Side-chain swaps in a nanobody against a Paracoccus RelE/ParE toxin

The starting design is a 114-residue nanobody (VHH) that finds no convincing way to sit on its target, a type II toxin-antitoxin system toxin of the RelE/ParE family from Paracoccus. Every structure and binding outcome here is computed, and nothing has been measured.

Target sequence: MGHILSEPAEEDYLQLYIEGVALFGRRQAEAYLDRLDRVLDLIGDNPLLGAVRGHLPGAPRSHLAGSHVILWDVAPDGTAFILRIRHQREDWQG

Starting nanobody: QVQLVETGGGLVQPGGSLRLSCTASGFTSSSYLLTWYRQAPGKQRELVAVIRRRREVTNYTDSVRGRFTISRDNTKNMVYLQMNSLKPEDTAVYYCNVVGSDSWGQGTQVTVSS

Backbone model:
Amino acid sequence: MGHILSEPAEEDYLQLYIEGVALFGRRQAEAYLDRLDRVLDLIGDNPLLGAVRGHLPGAPRSHLAGSHVILWDVAPDGTAFILRIRHQREDWQG
Amino acid sequence: QVQLVETGGGLVQPGGSLRLSCTASGFTSSSYLLTWYRQAPGKQRELVAVIRRRREVTNYTDSVRGRFTISRDNTKNMVYLQMNSLKPEDTAVYYCNVVGSDSWGQGTQVTVSS
Repeated sequence: MGHILSEPAEEDYLQLYIEGVALFGRRQAEAYLDRLDRVLDLIGDNPLLGAVRGHLPGAPRSHLAGSHVILWDVAPDGTAFILRIRHQREDWQG
Repeated sequence: QVQLVETGGGLVQPGGSLRLSCTASGFTSSSYLLTWYRQAPGKQRELVAVIRRRREVTNYTDSVRGRFTISRDNTKNMVYLQMNSLKPEDTAVYYCNVVGSDSWGQGTQVTVSS
């Protein structure tokens, strides 16, 4: 059990770090990543956690991590397959 | 305690190439990311490139995208930065780092000059 990041989620993760360093500096970006990593571990340990997003293709699960939403599927072996890590502000105008 | 040793810097002409190497020892299991930063004279240290420690997934700041390539060797705890199409603006001391580490190496100087 555990979690695996998809290629798009890996790109989201790295982009989050690069943007965080640019906006808030290295120390703040690293603290934010540490929190994100803890949430990813929690999801990997509890893959049925979170809300099912039935309106999205594939009905993925979701959970907040700071200002971001983590989306994932549960693989047949119970692994949390992380689909995306997206910033919440994308929904703020909605 | 993480110890970092950067090598491979030097003086090159614009358009040239260099390959930087970094040995990281004192490794902990808590970090997912390996990075290259650089610091030009009178400027703050800035991020250049990042690679996942356990997978070869990479990303770059816009100023180097398409010209620089970060890579690593899992068996030797080595991180590399291949720098192509170098510009005078790339002149800096280059540092590798492990995300979460407060320790820095001495860096390696890259000078791009006519």

Numbering runs sequentially along each chain. Swaps are always in the binder, and each mutant is built on and compared with the reference, meaning the best design so far.

S101→T adds a methyl group to a CDR3 serine that has no reliable contacts. No effect on affinity is expected. The binder remains unsettled, so there is no interface to interpret.

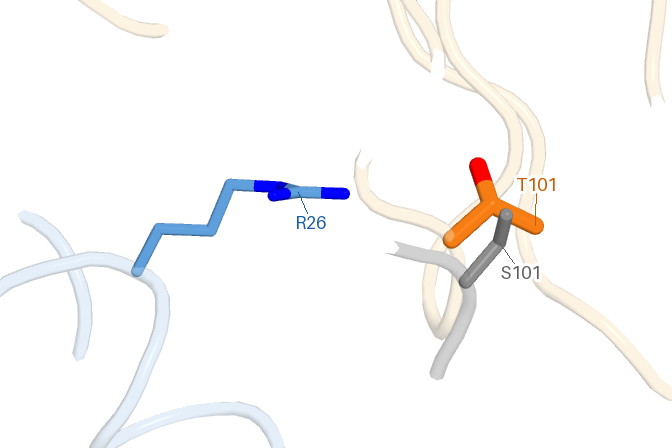
S101→T near target R26, with the old side chain gray, the new one orange and target residues blue. The close-ups each come from a single predicted structure, whose polar contacts are dashed; the discussion ignores those that don't recur across predictions.

Y32→W + V57→L enlarges one residue in CDR1 and one in CDR2, neither with a known partner. Predicted engagement of the target stays about the same. The extra hydrophobic bulk produces no dependable pose, and the reference stands.

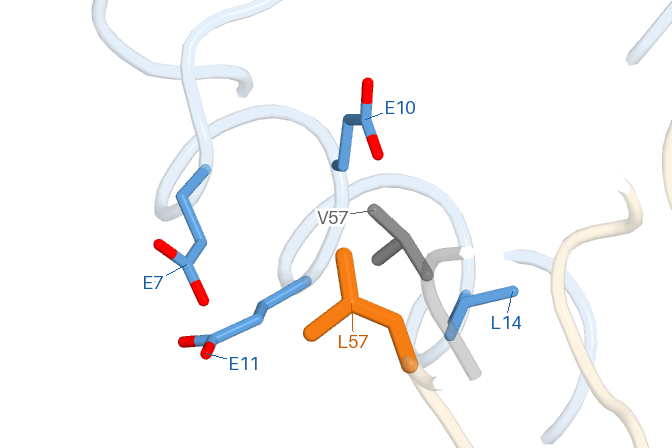
V57→L with target E7, E10, E11 and L14.

V50→Y puts an aromatic ring at a CDR2 position whose contacts are also undefined. The target is predicted to be bound worse than by the reference. Neither version docks convincingly, so contacts cannot explain the drop, and valine stays.

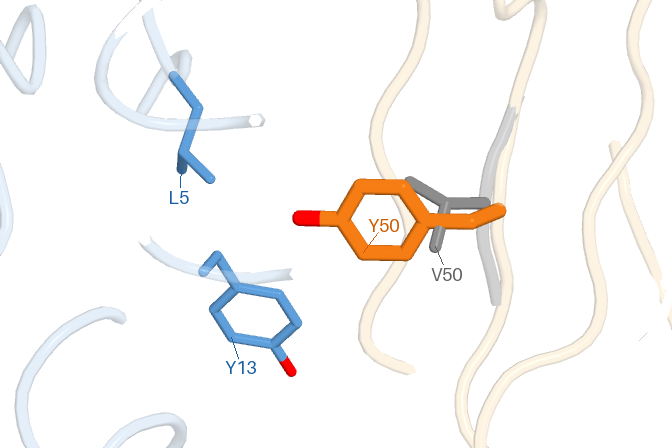
V50→Y with target L5 and Y13, the old binder laid onto the new pose.

Y32→R trades the CDR1 tyrosine, still without an established partner, for a positive charge. This is a large predicted gain for binding, and it becomes the reference. The binder now has a defined pose, with R32 lying against target D37 and forming a salt bridge. Since tryptophan, tried with V57→L, brought no such pose, a charge that pairs with this acidic target is the likely anchor.

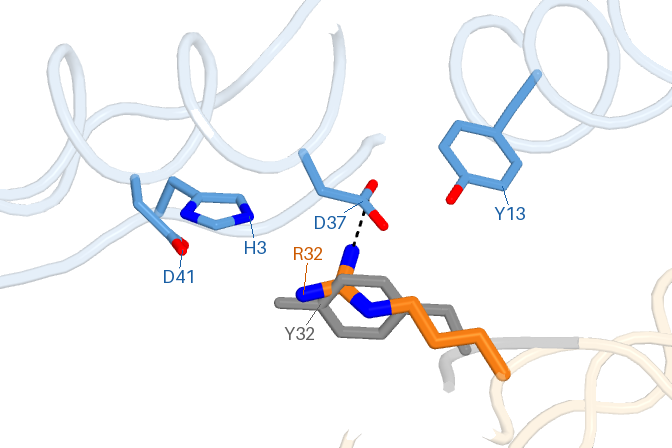
Y32→R with target H3, Y13, D37 and D41.

L33→K + V50→I alters two hydrophobic contacts. Binder L33 rests on target Y13, L14 and Y17, and V50 on target L14 and I18. The pair renders the binder far less potent in the prediction and is dropped. The defined pose disappears. Burying lysine in a greasy patch is the obvious suspect, though the isoleucine may contribute.

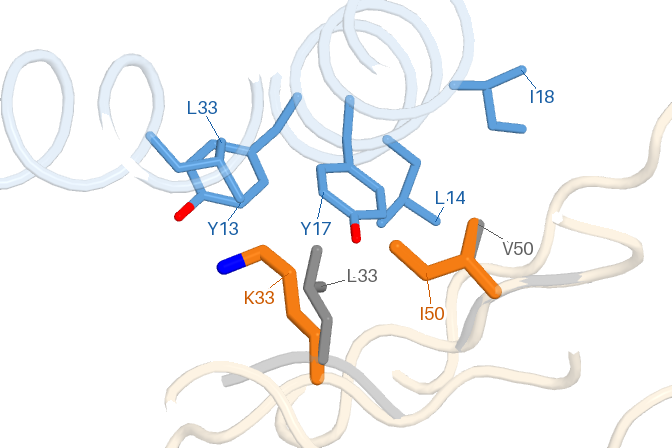
L33→K + V50→I with target Y13, L14, Y17, I18 and L33, the mutant laid onto the earlier design's pose.

L33→R changes only the leucine that sits on target Y13, L14 and Y17. Think of it as a large downgrade to predicted binding. The pose dissolves again, so a charged residue here is enough to do the damage, probably because it sheds water without finding a compensating partner. Leucine stays.

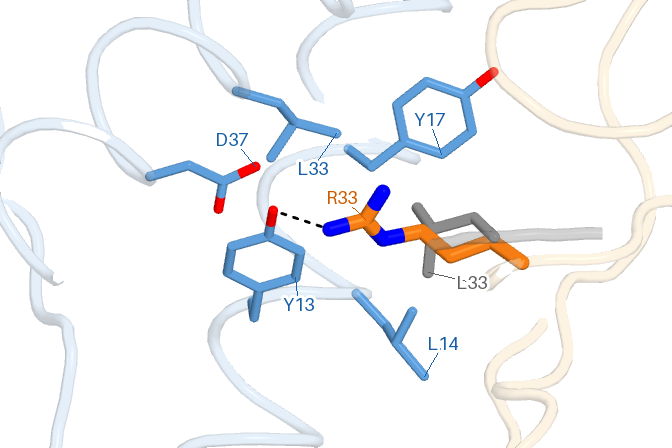
L33→R with target Y13, L14, Y17, L33 and D37.

S101→N replaces a serine that now makes a backbone hydrogen bond to target R26. The expected effect on affinity is beneficial, and N101 joins the reference. That bond survives, while binder V98 gains a backbone hydrogen bond to R26 and binder N97 loses its hydrogen bond to it. CDR3 may settle more comfortably, but this exchange does not clearly explain the gain.

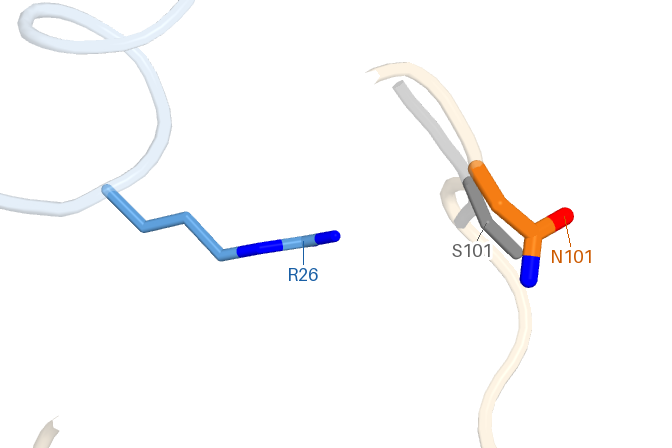
S101→N with target R26.

G100→F adds a side chain where glycine offers only a backbone hydrogen bond to target E30. Modelled engagement intensifies, and F100 is carried forward. The bond remains, and the ring lies across target E30, L33 and D34. It probably helps by covering unused helix surface, including the nonpolar stems of the two acids.

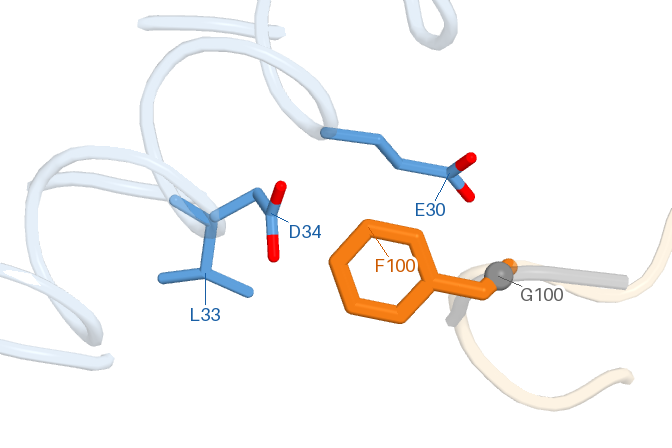
G100→F with target E30, L33 and D34.

R54→T + V57→I changes two CDR2 residues. R54 has no lasting contact, while V57 touches target E10, E11 and L14. The target should be bound about as well as by the reference, which is retained. T54 finds no steady partner, and I57 adds target E7 to the valine's contacts. Either both swaps matter little or they offset each other.

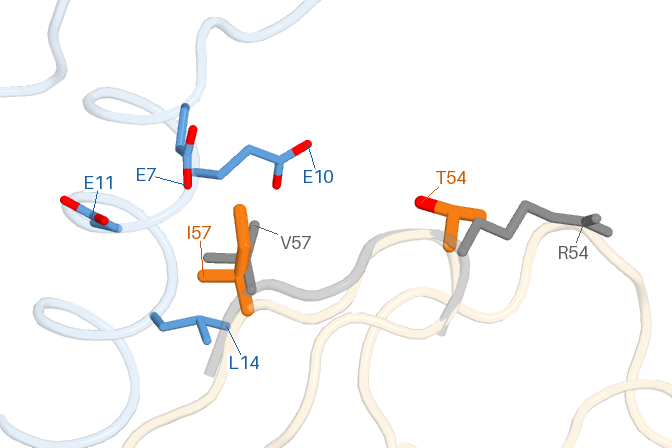
R54→T + V57→I with target E7, E10, E11 and L14.

R54→T alone removes that same unpartnered arginine. It is a predicted loss for binding and is not kept. Threonine again makes no steady contact, and binder R52 stops touching target Y13. R54 may support the loop or supply longer-range attraction to the acidic surface. The comparison also suggests that I57 made up for this loss in the double mutant.

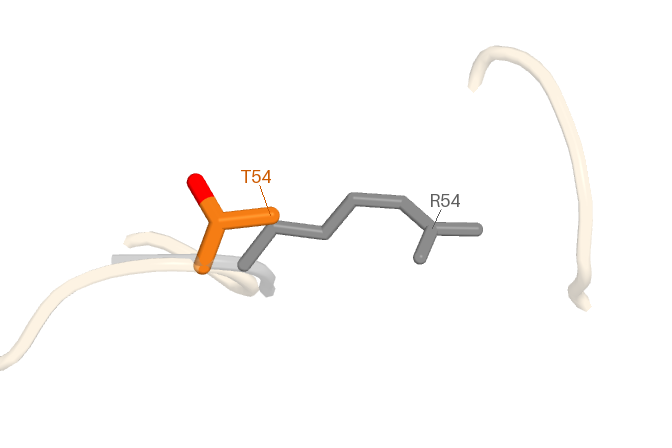
R54→T, with no target residue near enough to be drawn.

F100→A removes the ring lying on target E30, L33 and D34. This renders the binder less potent by prediction, so F100 stays. Alanine keeps the backbone hydrogen bond to E30 but loses the packing. With both glycine and alanine trailing phenylalanine, the benefit seems to come from the ring's coverage rather than simply from replacing a flexible glycine.

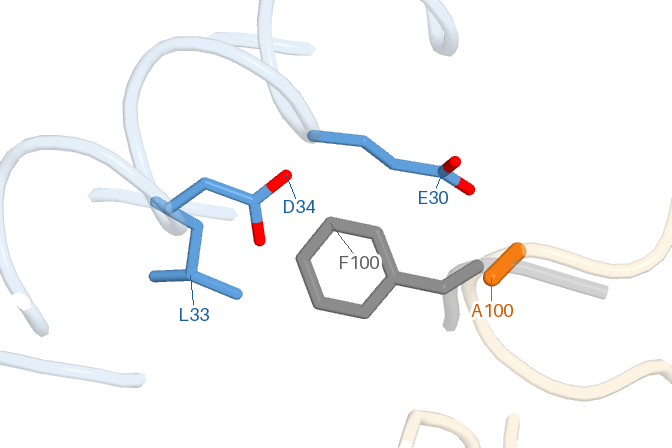
F100→A with target E30, L33 and D34.

L33→Y + R52→K involves two neighbors at the interface. Binder L33 now touches target Y13, L14, Y17 and L33, while R52 forms a salt bridge with target E10 and leans on Y13 and L14. Think of the pair as a large predicted downgrade, leaving the reference in place. Y33 hydrogen-bonds to E10 but loses target Y17 and L33, and K52 keeps the salt bridge but leaves Y13 and L14. Binder R32 also loses packing on target D37, and V57 on E11. The added hydrogen bond apparently cannot pay for the disturbed fit, though the blame cannot be divided here.

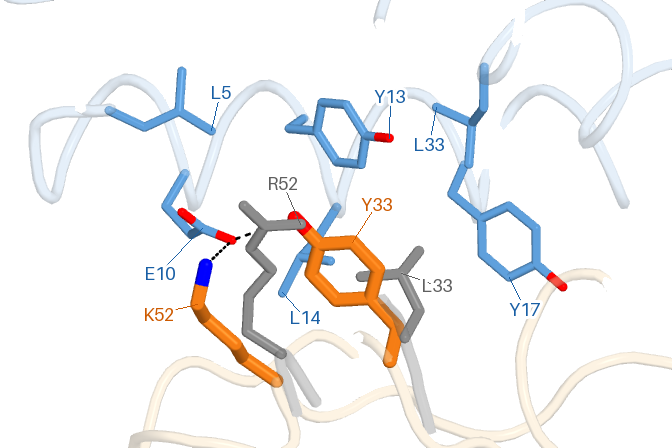
L33→Y + R52→K with target L5, E10, Y13, L14, Y17 and L33.

L33→F offers a purely hydrophobic ring to the leucine's partners, target Y13, L14, Y17 and L33. The computed effect on affinity is strongly detrimental, and leucine is retained. Phenylalanine touches the same residues, so the contacts alone do not explain this. Taken with the lysine, arginine and tyrosine mutants, it suggests a site that needs leucine's size and shape as well as its greasiness.

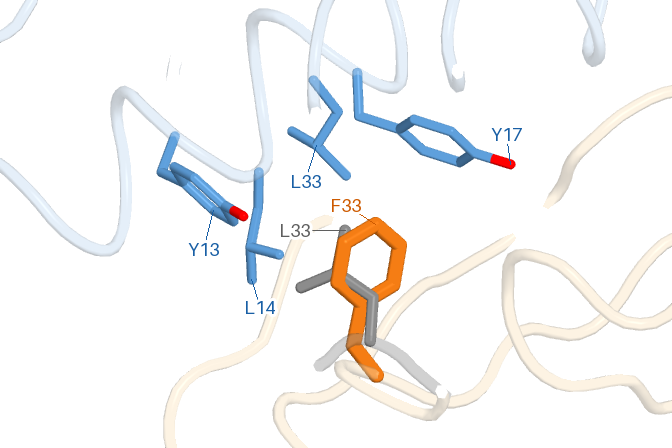
L33→F with target Y13, L14, Y17 and L33.

R52→H shortens the residue that pairs with target E10 and rests on Y13 and L14. Predicted engagement is essentially unchanged, so the reference stands. H52 touches and hydrogen-bonds to E10. Binder R32 gains a hydrogen bond to target H3 and contact with Y13, and binder T35 reaches Y17. Meanwhile R32 loses its packing on D37, and V98 its backbone bond to R26. These shifts seem to balance, making the salt bridge at 52 look dispensable.

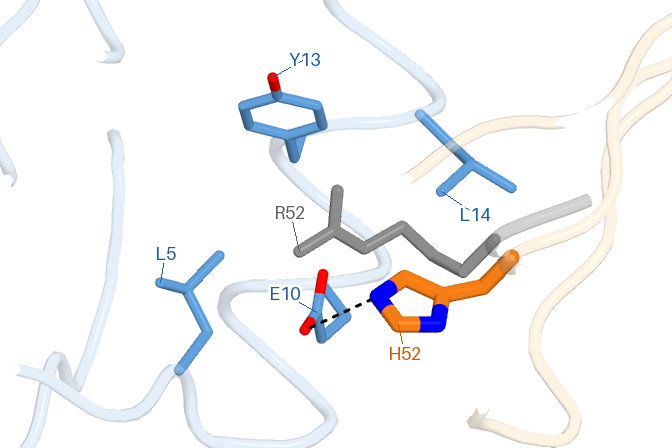
R52→H with target L5, E10, Y13 and L14.

R52→K by itself keeps the positive charge at this contact with target E10, Y13 and L14. The target is expected to be bound worse than by the reference, and the swap is dropped. Lysine retains the E10 salt bridge and L14 but loses Y13. It plausibly gives up some of arginine's packing without the compensating shifts seen with histidine.

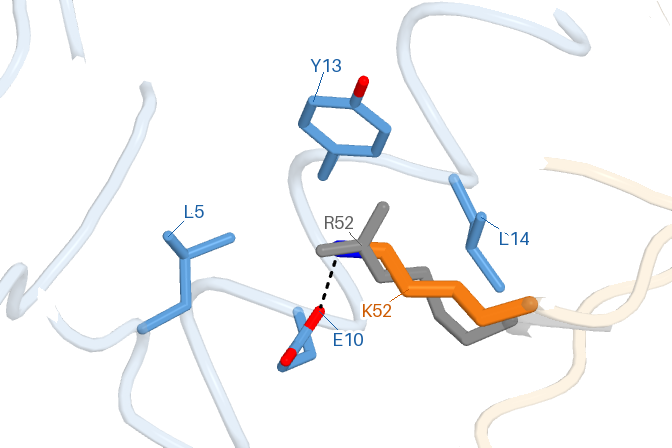
R52→K with target L5, E10, Y13 and L14.

R55→Q neutralizes a CDR2 arginine that only grazes target L5 and E10. It is a large predicted loss for binding, so R55 stays. Glutamine just brushes E10, and binder R52 loses target Y13. Such slight contacts hardly account for the size of the drop. As at 54, attraction to nearby glutamates or support for the loop may be what counts.

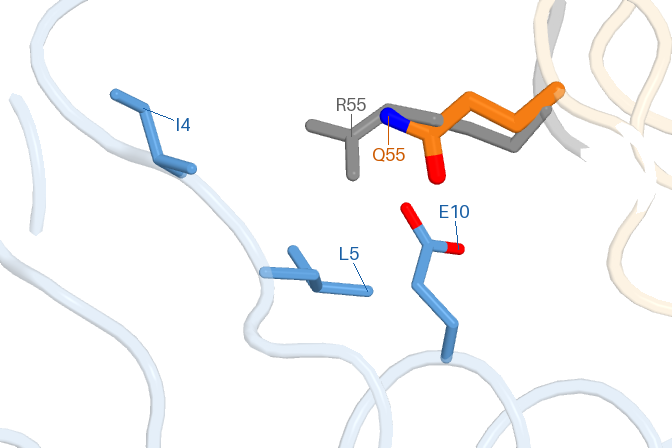
R55→Q with target I4, L5 and E10.

R52→A + V57→I removes the arginine on target E10, Y13 and L14 and enlarges the valine on E10, E11 and L14. The pair renders the binder more potent in the model and becomes the reference. A52 touches E10, and I57 lies along E7, E10 and E11. As with histidine at 52, binder R32 gains target H3 and Y13 and T35 gains Y17, while R32's packing on D37 and V98's bond to R26 go. Binder V50 also loses target I18. A shorter residue at 52 may let the binder reseat while isoleucine adds coverage, but neither swap is tested alone.

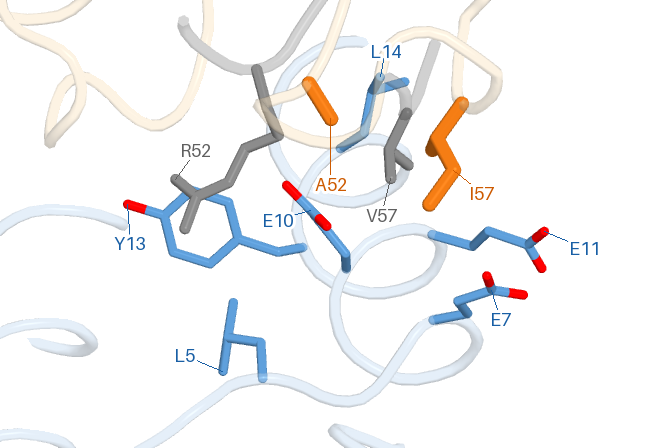
R52→A + V57→I with target L5, E7, E10, E11, Y13 and L14.

R32→Y restores the original tyrosine in place of an arginine that hydrogen-bonds to target H3, rests on L5 and Y13, and forms a salt bridge with D37. Think of it as a downgrade to predicted binding, so R32 stays. Tyrosine holds no steady contact. Binder R53 loses its backbone hydrogen bond to target E10, and R54 loses the bonds it makes in this reference to the backbone of L5 and S6. Binder V50 regains I18, and R55 reaches E7 and the L5 backbone, but that apparently falls short. R32 seems both to anchor CDR1 and to help position CDR2.

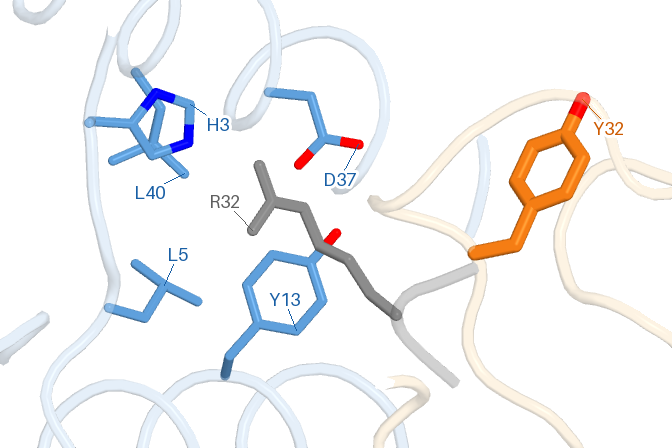
R32→Y with target H3, L5, Y13, D37 and L40.

The best design overall carries Y32→R + R52→A + V57→I + G100→F + S101→N. It has a confidently modelled interface and is predicted to bind far better than the start.

Final nanobody: QVQLVETGGGLVQPGGSLRLSCTASGFTSSSRLLTWYRQAPGKQRELVAVIARRREITNYTDSVRGRFTISRDNTKNMVYLQMNSLKPEDTAVYYCNVVFNDSWGQGTQVTVSS

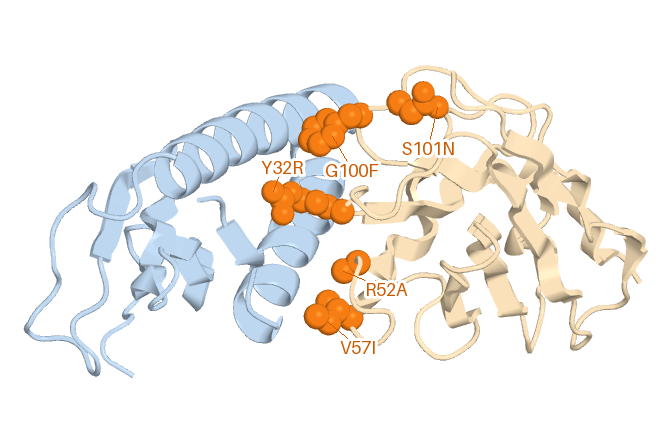
The final complex, with the target pale blue, the binder pale orange and side chains that differ from the start as orange spheres.

The predictions favor a snug hydrophobic center with positive charge beside it. Binder position 32 wants arginine to reach target D37 and H3, and position 33 wants leucine against target Y13, L14 and Y17. Binder T35, L47 and V50 extend that center, and framework Y37 hydrogen-bonds to target Y17, although of these only V50 is varied. In CDR3, the models prefer phenylalanine at 100 over target E30, L33 and D34, and asparagine at 101 beside R26.

Along the acidic stretch of target E7, E10 and E11, the favored CDR2 has alanine at 52 together with isoleucine at 57. It keeps the arginines at 54 and 55, and R54 forms a salt bridge with E10 in the final model. The predictions argue against positive or aromatic residues at 33, lysine at 52, a tiny side chain at 100, and neutralizing those CDR2 arginines just because they appear to touch little.